How does a binder grip a surface that carries both charges at close quarters? That is the chemical problem here. The target is ComEA, a bacterial competence protein that binds DNA during its uptake. The site mixes acidic side chains, lysines and a glycine-rich loop, so a charge that suits one spot may be repelled a short way off. The binder is an antibody Fv, with its heavy chain marked H: and its light chain L:. Everything below, structures and binding effects alike, is computed; nobody has made or tested any of these binders.

Target, ComEA: MSTHLSVRRAVQVLICSLLPASVWAGPVDINSADAATIAKELQGIGLSKAQDIVEYREKNGAFKSADELRKIKGIGAKTLERNRVNIRMDSATAGARKGG

Starting binder, the first parent: VH: EVQLQQSGPELVQPGASVKISCKTSGYALPTYKMHWVKQSHGKSLEWIGGISLLIGYTSYKQSFKDKATLTVDKSSSTAYMELNSLTSEDSAVYYCATYGFDYWGQGTLVTVSA VL: DILLTQSPAILSVSPGERVSFSCRASQSVDEDLHWFQQRINGSPRLLIEYADELASGIPSRFSGSGSGTDFTLTINSVESEDIADYYCQQDWDYPHTFGSGTKLEIK

The predicted pose of the binder on its target:
Amino acid sequence: MSTHLSVRRAVQVLICSLLPASVWAGPVDINSADAATIAKELQGIGLSKAQDIVEYREKNGAFKSADELRKIKGIGAKTLERNRVNIRMDSATAGARKGG
Amino acid sequence: EVQLQQSGPELVQPGASVKISCKTSGYALPTYKMHWVKQSHGKSLEWIGGISLLIGYTSYKQSFKDKATLTVDKSSSTAYMELNSLTSEDSAVYYCATYGFDYWGQGTLVTVSA
Amino acid sequence: DILLTQSPAILSVSPGERVSFSCRASQSVDEDLHWFQQRINGSPRLLIEYADELASGIPSRFSGSGSGTDFTLTINSVESEDIADYYCQQDWDYPHTFGSGTKLEIK
Repeated sequence: MSTHLSVRRAVQVLICSLLPASVWAGPVDINSADAATIAKELQGIGLSKAQDIVEYREKNGAFKSADELRKIKGIGAKTLERNRVNIRMDSATAGARKGG
Repeated sequence: EVQLQQSGPELVQPGASVKISCKTSGYALPTYKMHWVKQSHGKSLEWIGGISLLIGYTSYKQSFKDKATLTVDKSSSTAYMELNSLTSEDSAVYYCATYGFDYWGQGTLVTVSA
Repeated sequence: DILLTQSPAILSVSPGERVSFSCRASQSVDEDLHWFQQRINGSPRLLIEYADELASGIPSRFSGSGSGTDFTLTINSVESEDIADYYCQQDWDYPHTFGSGTKLEIK
């Protein structure tokens, strides 16, 4: 059950995960990722705040900039700047402009 | 000037159900989540769950999933919590609170009499 | 569930004294820790949000600090109107949880 993934994956992933930036799963698309992924990839954003991000985009449409995250209570400038390099909006932009 | 007005106190028999209302007014917060919180006499606060007033998403503390049902009537900006199969352990004051917990209702006392 | 442990259960101080309330989380909640005041027969009132941000309308004698697992609420000069129970609360993860509370008494 839970041990099937954690035991085998932990050993193999840890060895591979000593690779630098490739182990850090990299940027997260805040317009398509689920709350669990957002919480995992963005620092200072727990599952509750990540769910608020998902609900915001469902109500208000896709985020147009990373700065729009500050509309969510508890996401201030420090949290935004800490995560800016990992925040993507590719699916909203890529979907609208698919290859140009 | 966000205001949350809850329905009045309830005195009910064991096994019954009760439905508490929380009517919101003001222009900023009814578009977000509404939280429900229990406070038993002389005890701390316990989060029951939350509901989005516009889209109806709900979340519950596991211990309340079979006890509480959260709903919303968007046309009246009113959130509801229904408590079922009441026992004396459900006797408490119940609060609604806005997203961020910055506005709270006045509380609804529920007393389950033997 | 994230357990919030408040200590002490009761603080008894004289008017004008500085008082501090402790809240410890069983795991990191980053800065998603909030403080509430509840006077007798009243609803909870938000004092501090996100560890150190003073809520609207709250007197500046209240302040908060901490991150991760250790948090402090401070009243720098206690007034008689501060007689109340004080609670910490986290919304980092589900379920949201509250501490057991600290009662402030004025001698």

Residues are numbered sequentially along each chain, not by an antibody scheme. Residues without a prefix belong to the target. In the starting model, H:K33 forms salt bridges with D52 and E55, while L:W92 lies against the G44–G46 loop. Each mutant is compared with the parent, the best design so far.

Problem. Take H:Y57R in CDR-H2 together with L:D30S in CDR-L1. Is binding predicted to be better after these substitutions, or not?

Solution. Better, by the prediction, so both become part of the parent. H:Y57 hydrogen-bonds to E58 and rests against it; H:R57 forms a salt bridge with it instead. L:D30 gives up a salt bridge with R82, and L:S30 only grazes G44. A positive side chain facing an acid probably helps, but the two substitutions are not separated.

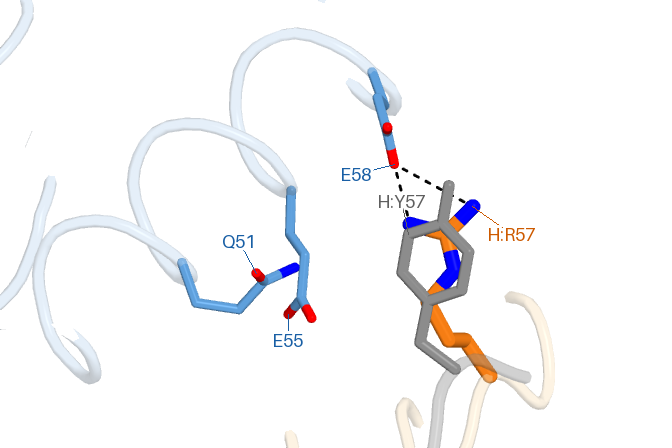
H:Y57R, with the old side chain in gray, the new one in orange, and Q51, E55 and E58 of the target in blue. Only one of the repeated predictions is pictured each time, with dashes for its possible hydrogen bonds; the text goes by what most predictions agree on, which may be fewer bonds.

Problem. Now substitute H:Y99P in CDR-H3, L:E49K in the light-chain framework and L:Y50F in CDR-L2. Is predicted binding to the target enhanced?

Solution. No, it is strongly diminished, and the parent stays. In the parent, H:Y99 hydrogen-bonds to D52 and lies against D52 and K73, L:E49 forms a salt bridge with K73, and L:Y50 uses its side chain to hydrogen-bond to the backbone of K73. The mutant's placement is too uncertain to read new contacts. One likely factor is charge: L:K49 would bring a positive side chain to a lysine. The three effects cannot be divided.

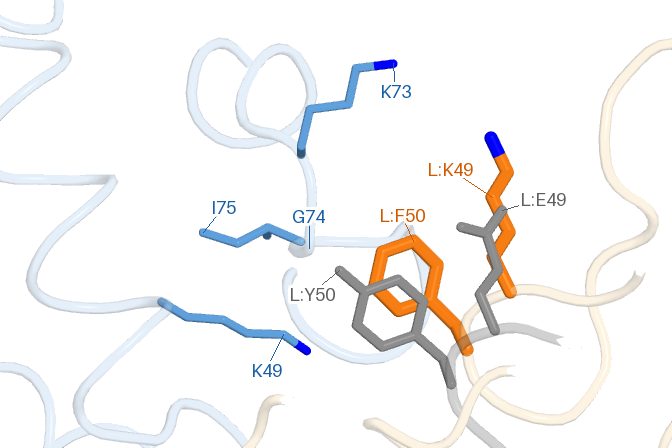
L:Y50F and L:E49K, with K49, K73, G74 and I75 of the target.

Problem. Stay on the light chain: L:S30L and L:D32Y in CDR-L1, L:D91S in CDR-L3. By the prediction, is this mutant's binding more or less avid?

Solution. Far less avid, it seems, and the parent stays. L:S30 merely grazes G44, but L:D32 has a salt bridge with K49, and L:D91 hydrogen-bonds through its backbone to S48. Again the mutant has no trustworthy placement. Tyrosine carries no negative charge to offer K49, which may be part of the loss; the other two substitutions could share the blame.

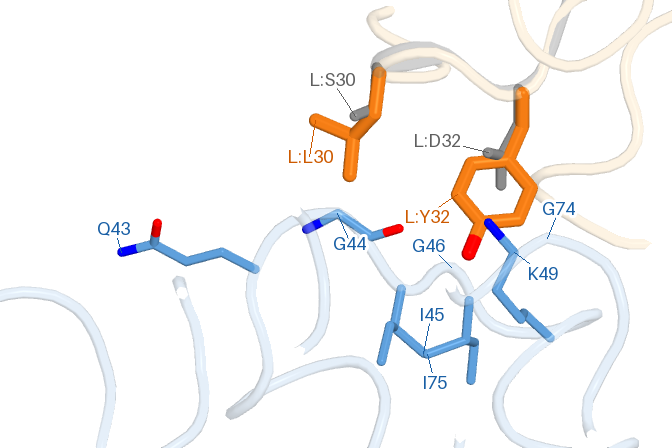
L:D32Y and L:S30L laid onto the earlier design's pose, with Q43, G44, I45, G46, K49, G74 and I75 of the target.

Problem. Return to the heavy chain, with H:A28D and H:P30T in CDR-H1 and H:F101Y in CDR-H3. Is modelled binding better, or not?

Solution. Not; it is worse, and none of the three is kept. Only H:P30 touches the target in the parent, lightly at K59, and H:T30 loses even that. Elsewhere the salt bridge from H:R57 to E58 disappears, while H:I55 gains contact with E55 and L:E31 a salt bridge with R82. The lost salt bridge fits the result, but the contacts do not show which substitution causes it.

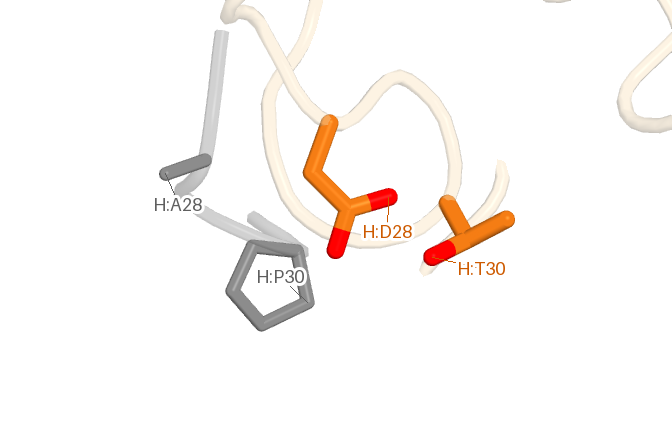
H:P30T and H:A28D, with the old binder laid onto the new pose and no target residue close enough to draw.

Problem. One substitution alone: L:D93S in CDR-L3. Does the prediction show enhanced binding?

Solution. No; binding is predicted to be far weaker, and L:D93 stays. Yet this aspartate only brushes L47, and the mutant's own placement is unreliable. The contacts do not explain so large a loss.

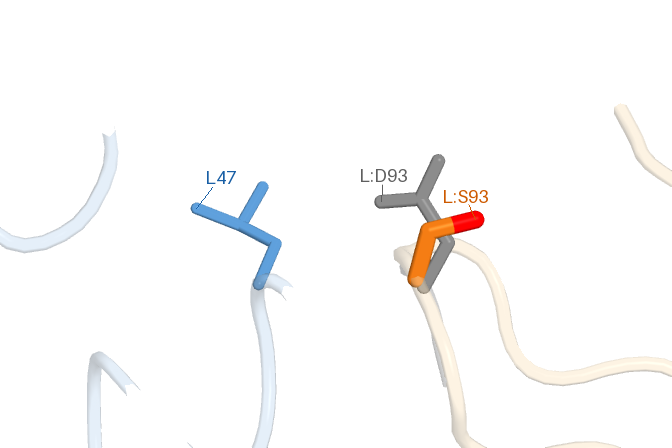
L:D93S, beside L47 of the target.

Problem. Combine H:A28D and H:Y32H in CDR-H1 with H:S52N in CDR-H2. More avid or less, by the prediction?

Solution. More avid, it seems, and all three join the parent. Neither residue at H:28 or H:32 makes a steady contact, before or after. H:S52 makes none either, but H:N52 hydrogen-bonds to E55. A polar amide near an acid is a plausible source of the gain, though the other two substitutions may contribute.

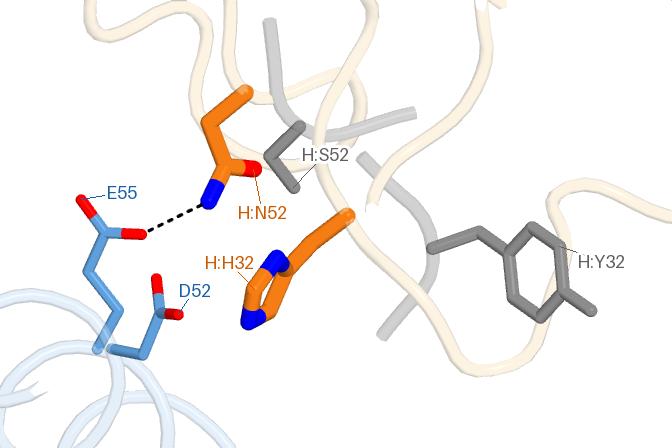
H:S52N and H:Y32H, with D52 and E55 of the target.

Problem. What of H:N52Q in CDR-H2, L:E49D in the framework and L:Y50H in CDR-L2? Is binding computed to be better?

Solution. Not; it is worse, and the parent stands. H:Q52 loses the hydrogen bond to E55 and only skims E55 and K59. L:D49 keeps the salt bridge with K73. L:H50 still touches G74 but no longer K73, while H:Y99 gains a side-chain hydrogen bond to the backbone of K73. The weaker contacts at H:52 and L:50 may outweigh that gain, but the mutant does not say which matters more.

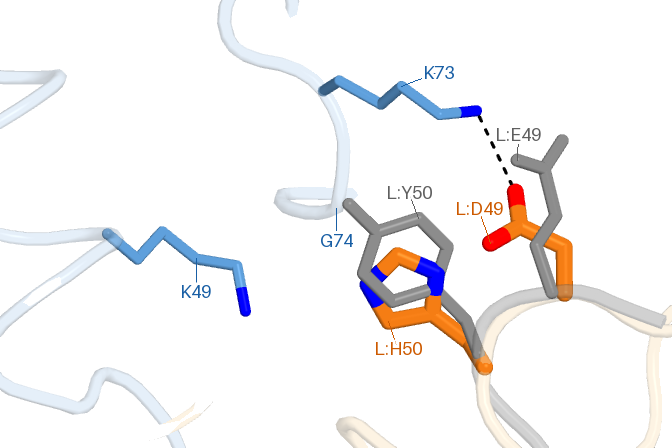
L:Y50H and L:E49D, with K49, K73 and G74 of the target.

Problem. Substitute H:R57G in CDR-H2, H:Y99I in CDR-H3 and L:D91E in CDR-L3. Is predicted binding enhanced?

Solution. No, diminished, and the parent is unchanged. H:R57 now has salt bridges with both E55 and E58; H:G57 has no steady contact. H:I99 loses the hydrogen bond to D52 and the contact with K73. L:E91 hydrogen-bonds to S48 through its backbone, but its negative charge sits close to D52. Glycine has no charge with which to answer the two glutamates, a likely part of the loss, though not an isolated one.

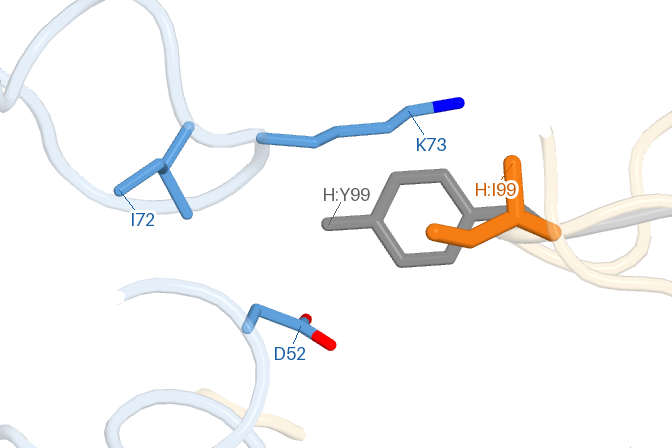
H:Y99I, with D52, I72 and K73 of the target.

Problem. Another single substitution, H:L54A in CDR-H2. Is the binder's modelled grip on the target more or less avid?

Solution. More avid, it seems, and H:A54 enters the parent. Both leucine and alanine lie against K59, but with alanine the neighbouring H:I55 also contacts E58. Perhaps the smaller side chain lets its neighbour settle closer.

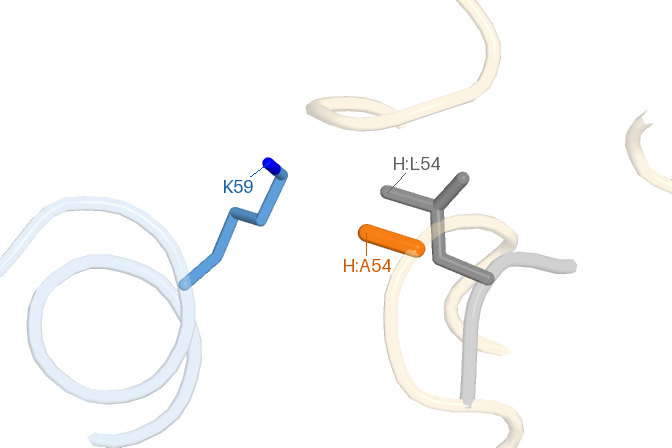
H:L54A, beside K59 of the target.

Problem. Try H:T31S in CDR-H1, alone. Is binding predicted to be better, or not?

Solution. Not better; essentially unchanged, so the parent keeps H:T31. Neither side chain has a steady contact. L:Y50 loses its hydrogen bond to the backbone of K73, with little apparent effect on the prediction. The swap itself is mild: both residues are small and carry a hydroxyl.

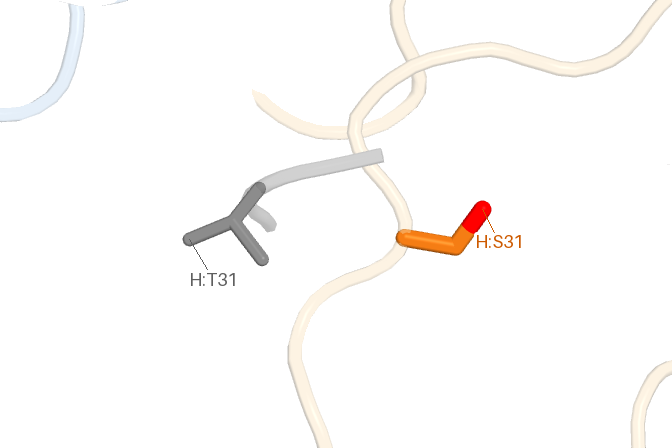
H:T31S, with the old binder laid onto the new pose and no target residue close enough to draw.

Problem. Next come H:I55T in CDR-H2, L:S30A in CDR-L1 and L:E49A in the framework. Is the mutant's binding expected to be enhanced?

Solution. No, diminished; none is kept. H:I55 rests against E55, E58 and K59, whereas H:T55 only grazes E58. L:A30 loses a slight touch at G44, L:A49 loses the salt bridge with K73, and H:R57 loses its packing against E55. A smaller, more polar side chain at H:55 and a missing charge at L:49 could each weaken binding; they are not told apart.

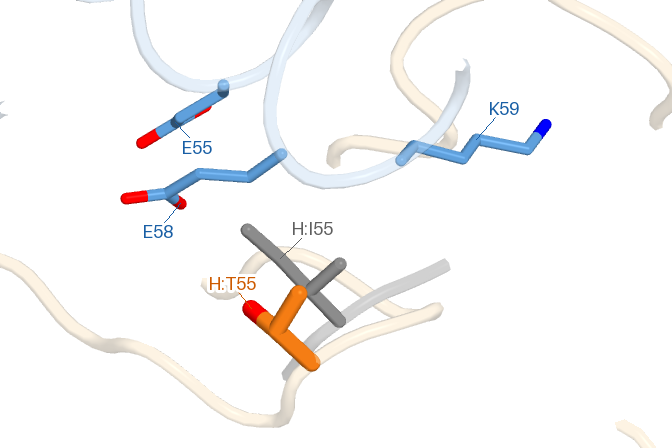
H:I55T, with E55, E58 and K59 of the target.

Problem. H:T31S returns, now with H:L53P in CDR-H2 and H:F101Y in CDR-H3. More avid or less, by the prediction?

Solution. More avid, it seems, and all three are carried forward. H:S31 now hydrogen-bonds to K59 through its backbone. H:P53 and H:Y101, like the residues they replace, make no steady contact, and H:D102 loses a salt bridge with K73. Since H:T31S alone changes little, the gain probably depends on the other substitutions or on the combination.

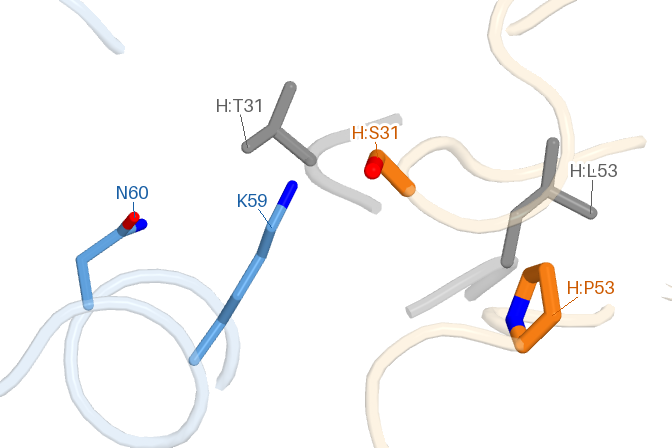
H:T31S and H:L53P, with K59 and N60 of the target.

Problem. Ask L:D93S again, alone, in this newer parent. Is binding predicted to be better?

Solution. Not; it is worse, and L:D93 stays. Aspartate and serine both brush L47 and S48 lightly. The visible change is next door, where L:Y94 loses its contact with Q51. That may contribute, but why the substitution disturbs its neighbour is not clear.

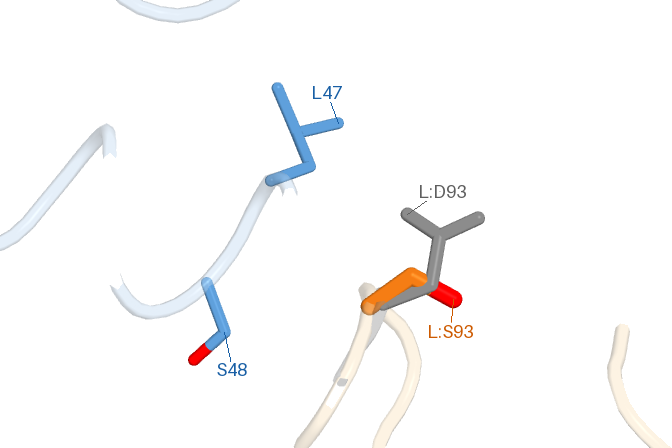
L:D93S, with L47 and S48 of the target.

Problem. Put in H:L29F in CDR-H1, with H:N52V and H:A54H in CDR-H2. Does the model predict enhanced binding?

Solution. No, diminished, and the parent holds. H:F29, like H:L29, has no steady contact. H:V52 touches E55 but cannot replace the asparagine's hydrogen bond with its nonpolar side chain. H:H54 still lies against K59, and H:D102 regains its salt bridge with K73. Against that, H:S31 loses its backbone hydrogen bond to K59, and H:I55 its contacts with E55 and E58. No single substitution can be blamed.

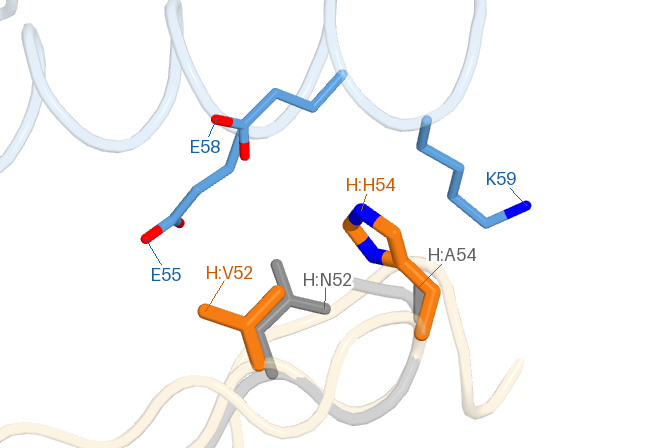
H:A54H and H:N52V, with E55, E58 and K59 of the target.

Problem. Consider H:S31G in CDR-H1, H:R57M in CDR-H2 and L:D32Y in CDR-L1. Is this mutant's predicted binding more or less avid?

Solution. Far less avid, it seems, and the parent stands. At stake are the backbone hydrogen bond from H:S31 to K59, the salt bridges from H:R57 to E55 and E58, and the one from L:D32 to K49. The mutant's placement is too uncertain to show what replaces them. Methionine and tyrosine supply neither charge, a probable reason, though the shares are unknown.

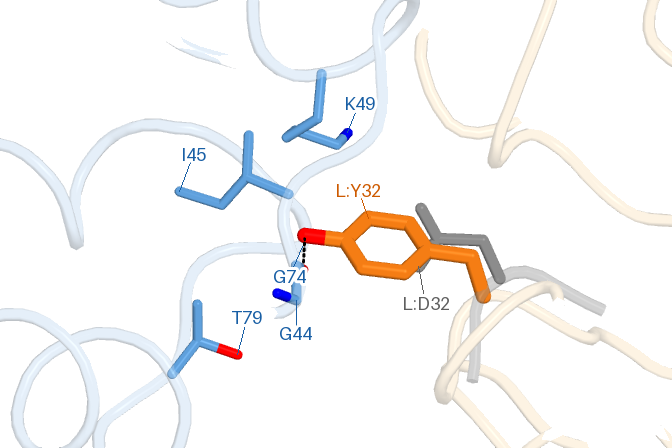
L:D32Y, with G44, I45, K49, G74 and T79 of the target.

The best design is therefore the parent that took in H:T31S, H:L53P and H:F101Y. It is predicted to bind far better than the starting binder.

Final binder: VH: EVQLQQSGPELVQPGASVKISCKTSGYDLPSHKMHWVKQSHGKSLEWIGGINPAIGRTSYKQSFKDKATLTVDKSSSTAYMELNSLTSEDSAVYYCATYGYDYWGQGTLVTVSA VL: DILLTQSPAILSVSPGERVSFSCRASQSVSEDLHWFQQRINGSPRLLIEYADELASGIPSRFSGSGSGTDFTLTINSVESEDIADYYCQQDWDYPHTFGSGTKLEIK

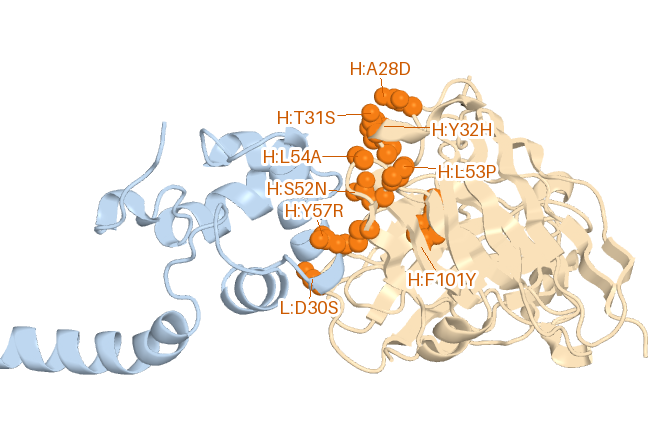
The whole final complex, target pale blue and binder pale orange, with side chains that differ from the start as orange spheres.

So what does this target want from a binder? The predictions favor matching each charge with its opposite. Toward E55 and E58, H:57 appears to want arginine; glycine and methionine appear only in weaker mutants. H:52 favors asparagine, with glutamine and valine both in losing combinations. H:K33, never varied, faces D52 and E55. On the lysine side, L:D32 pairs with K49 and L:E49 with K73. Avoid tyrosine at L:32 and lysine or alanine at L:49, though these were always tested in company. Aspartate at L:49 keeps its salt bridge, so its verdict is open.

Between the charges, shape and polarity seem to count. H:54 favors small alanine over leucine, the clearest lesson because that swap was tested alone. H:55 seems to want isoleucine rather than threonine, and H:99 and L:50 tyrosine, which can both pack and hydrogen-bond; the evidence at these three comes only from combinations. L:W92 covers the glycine-rich loop but was never varied. Keep L:D93: serine loses there twice, alone each time, for reasons the contacts leave largely unexplained.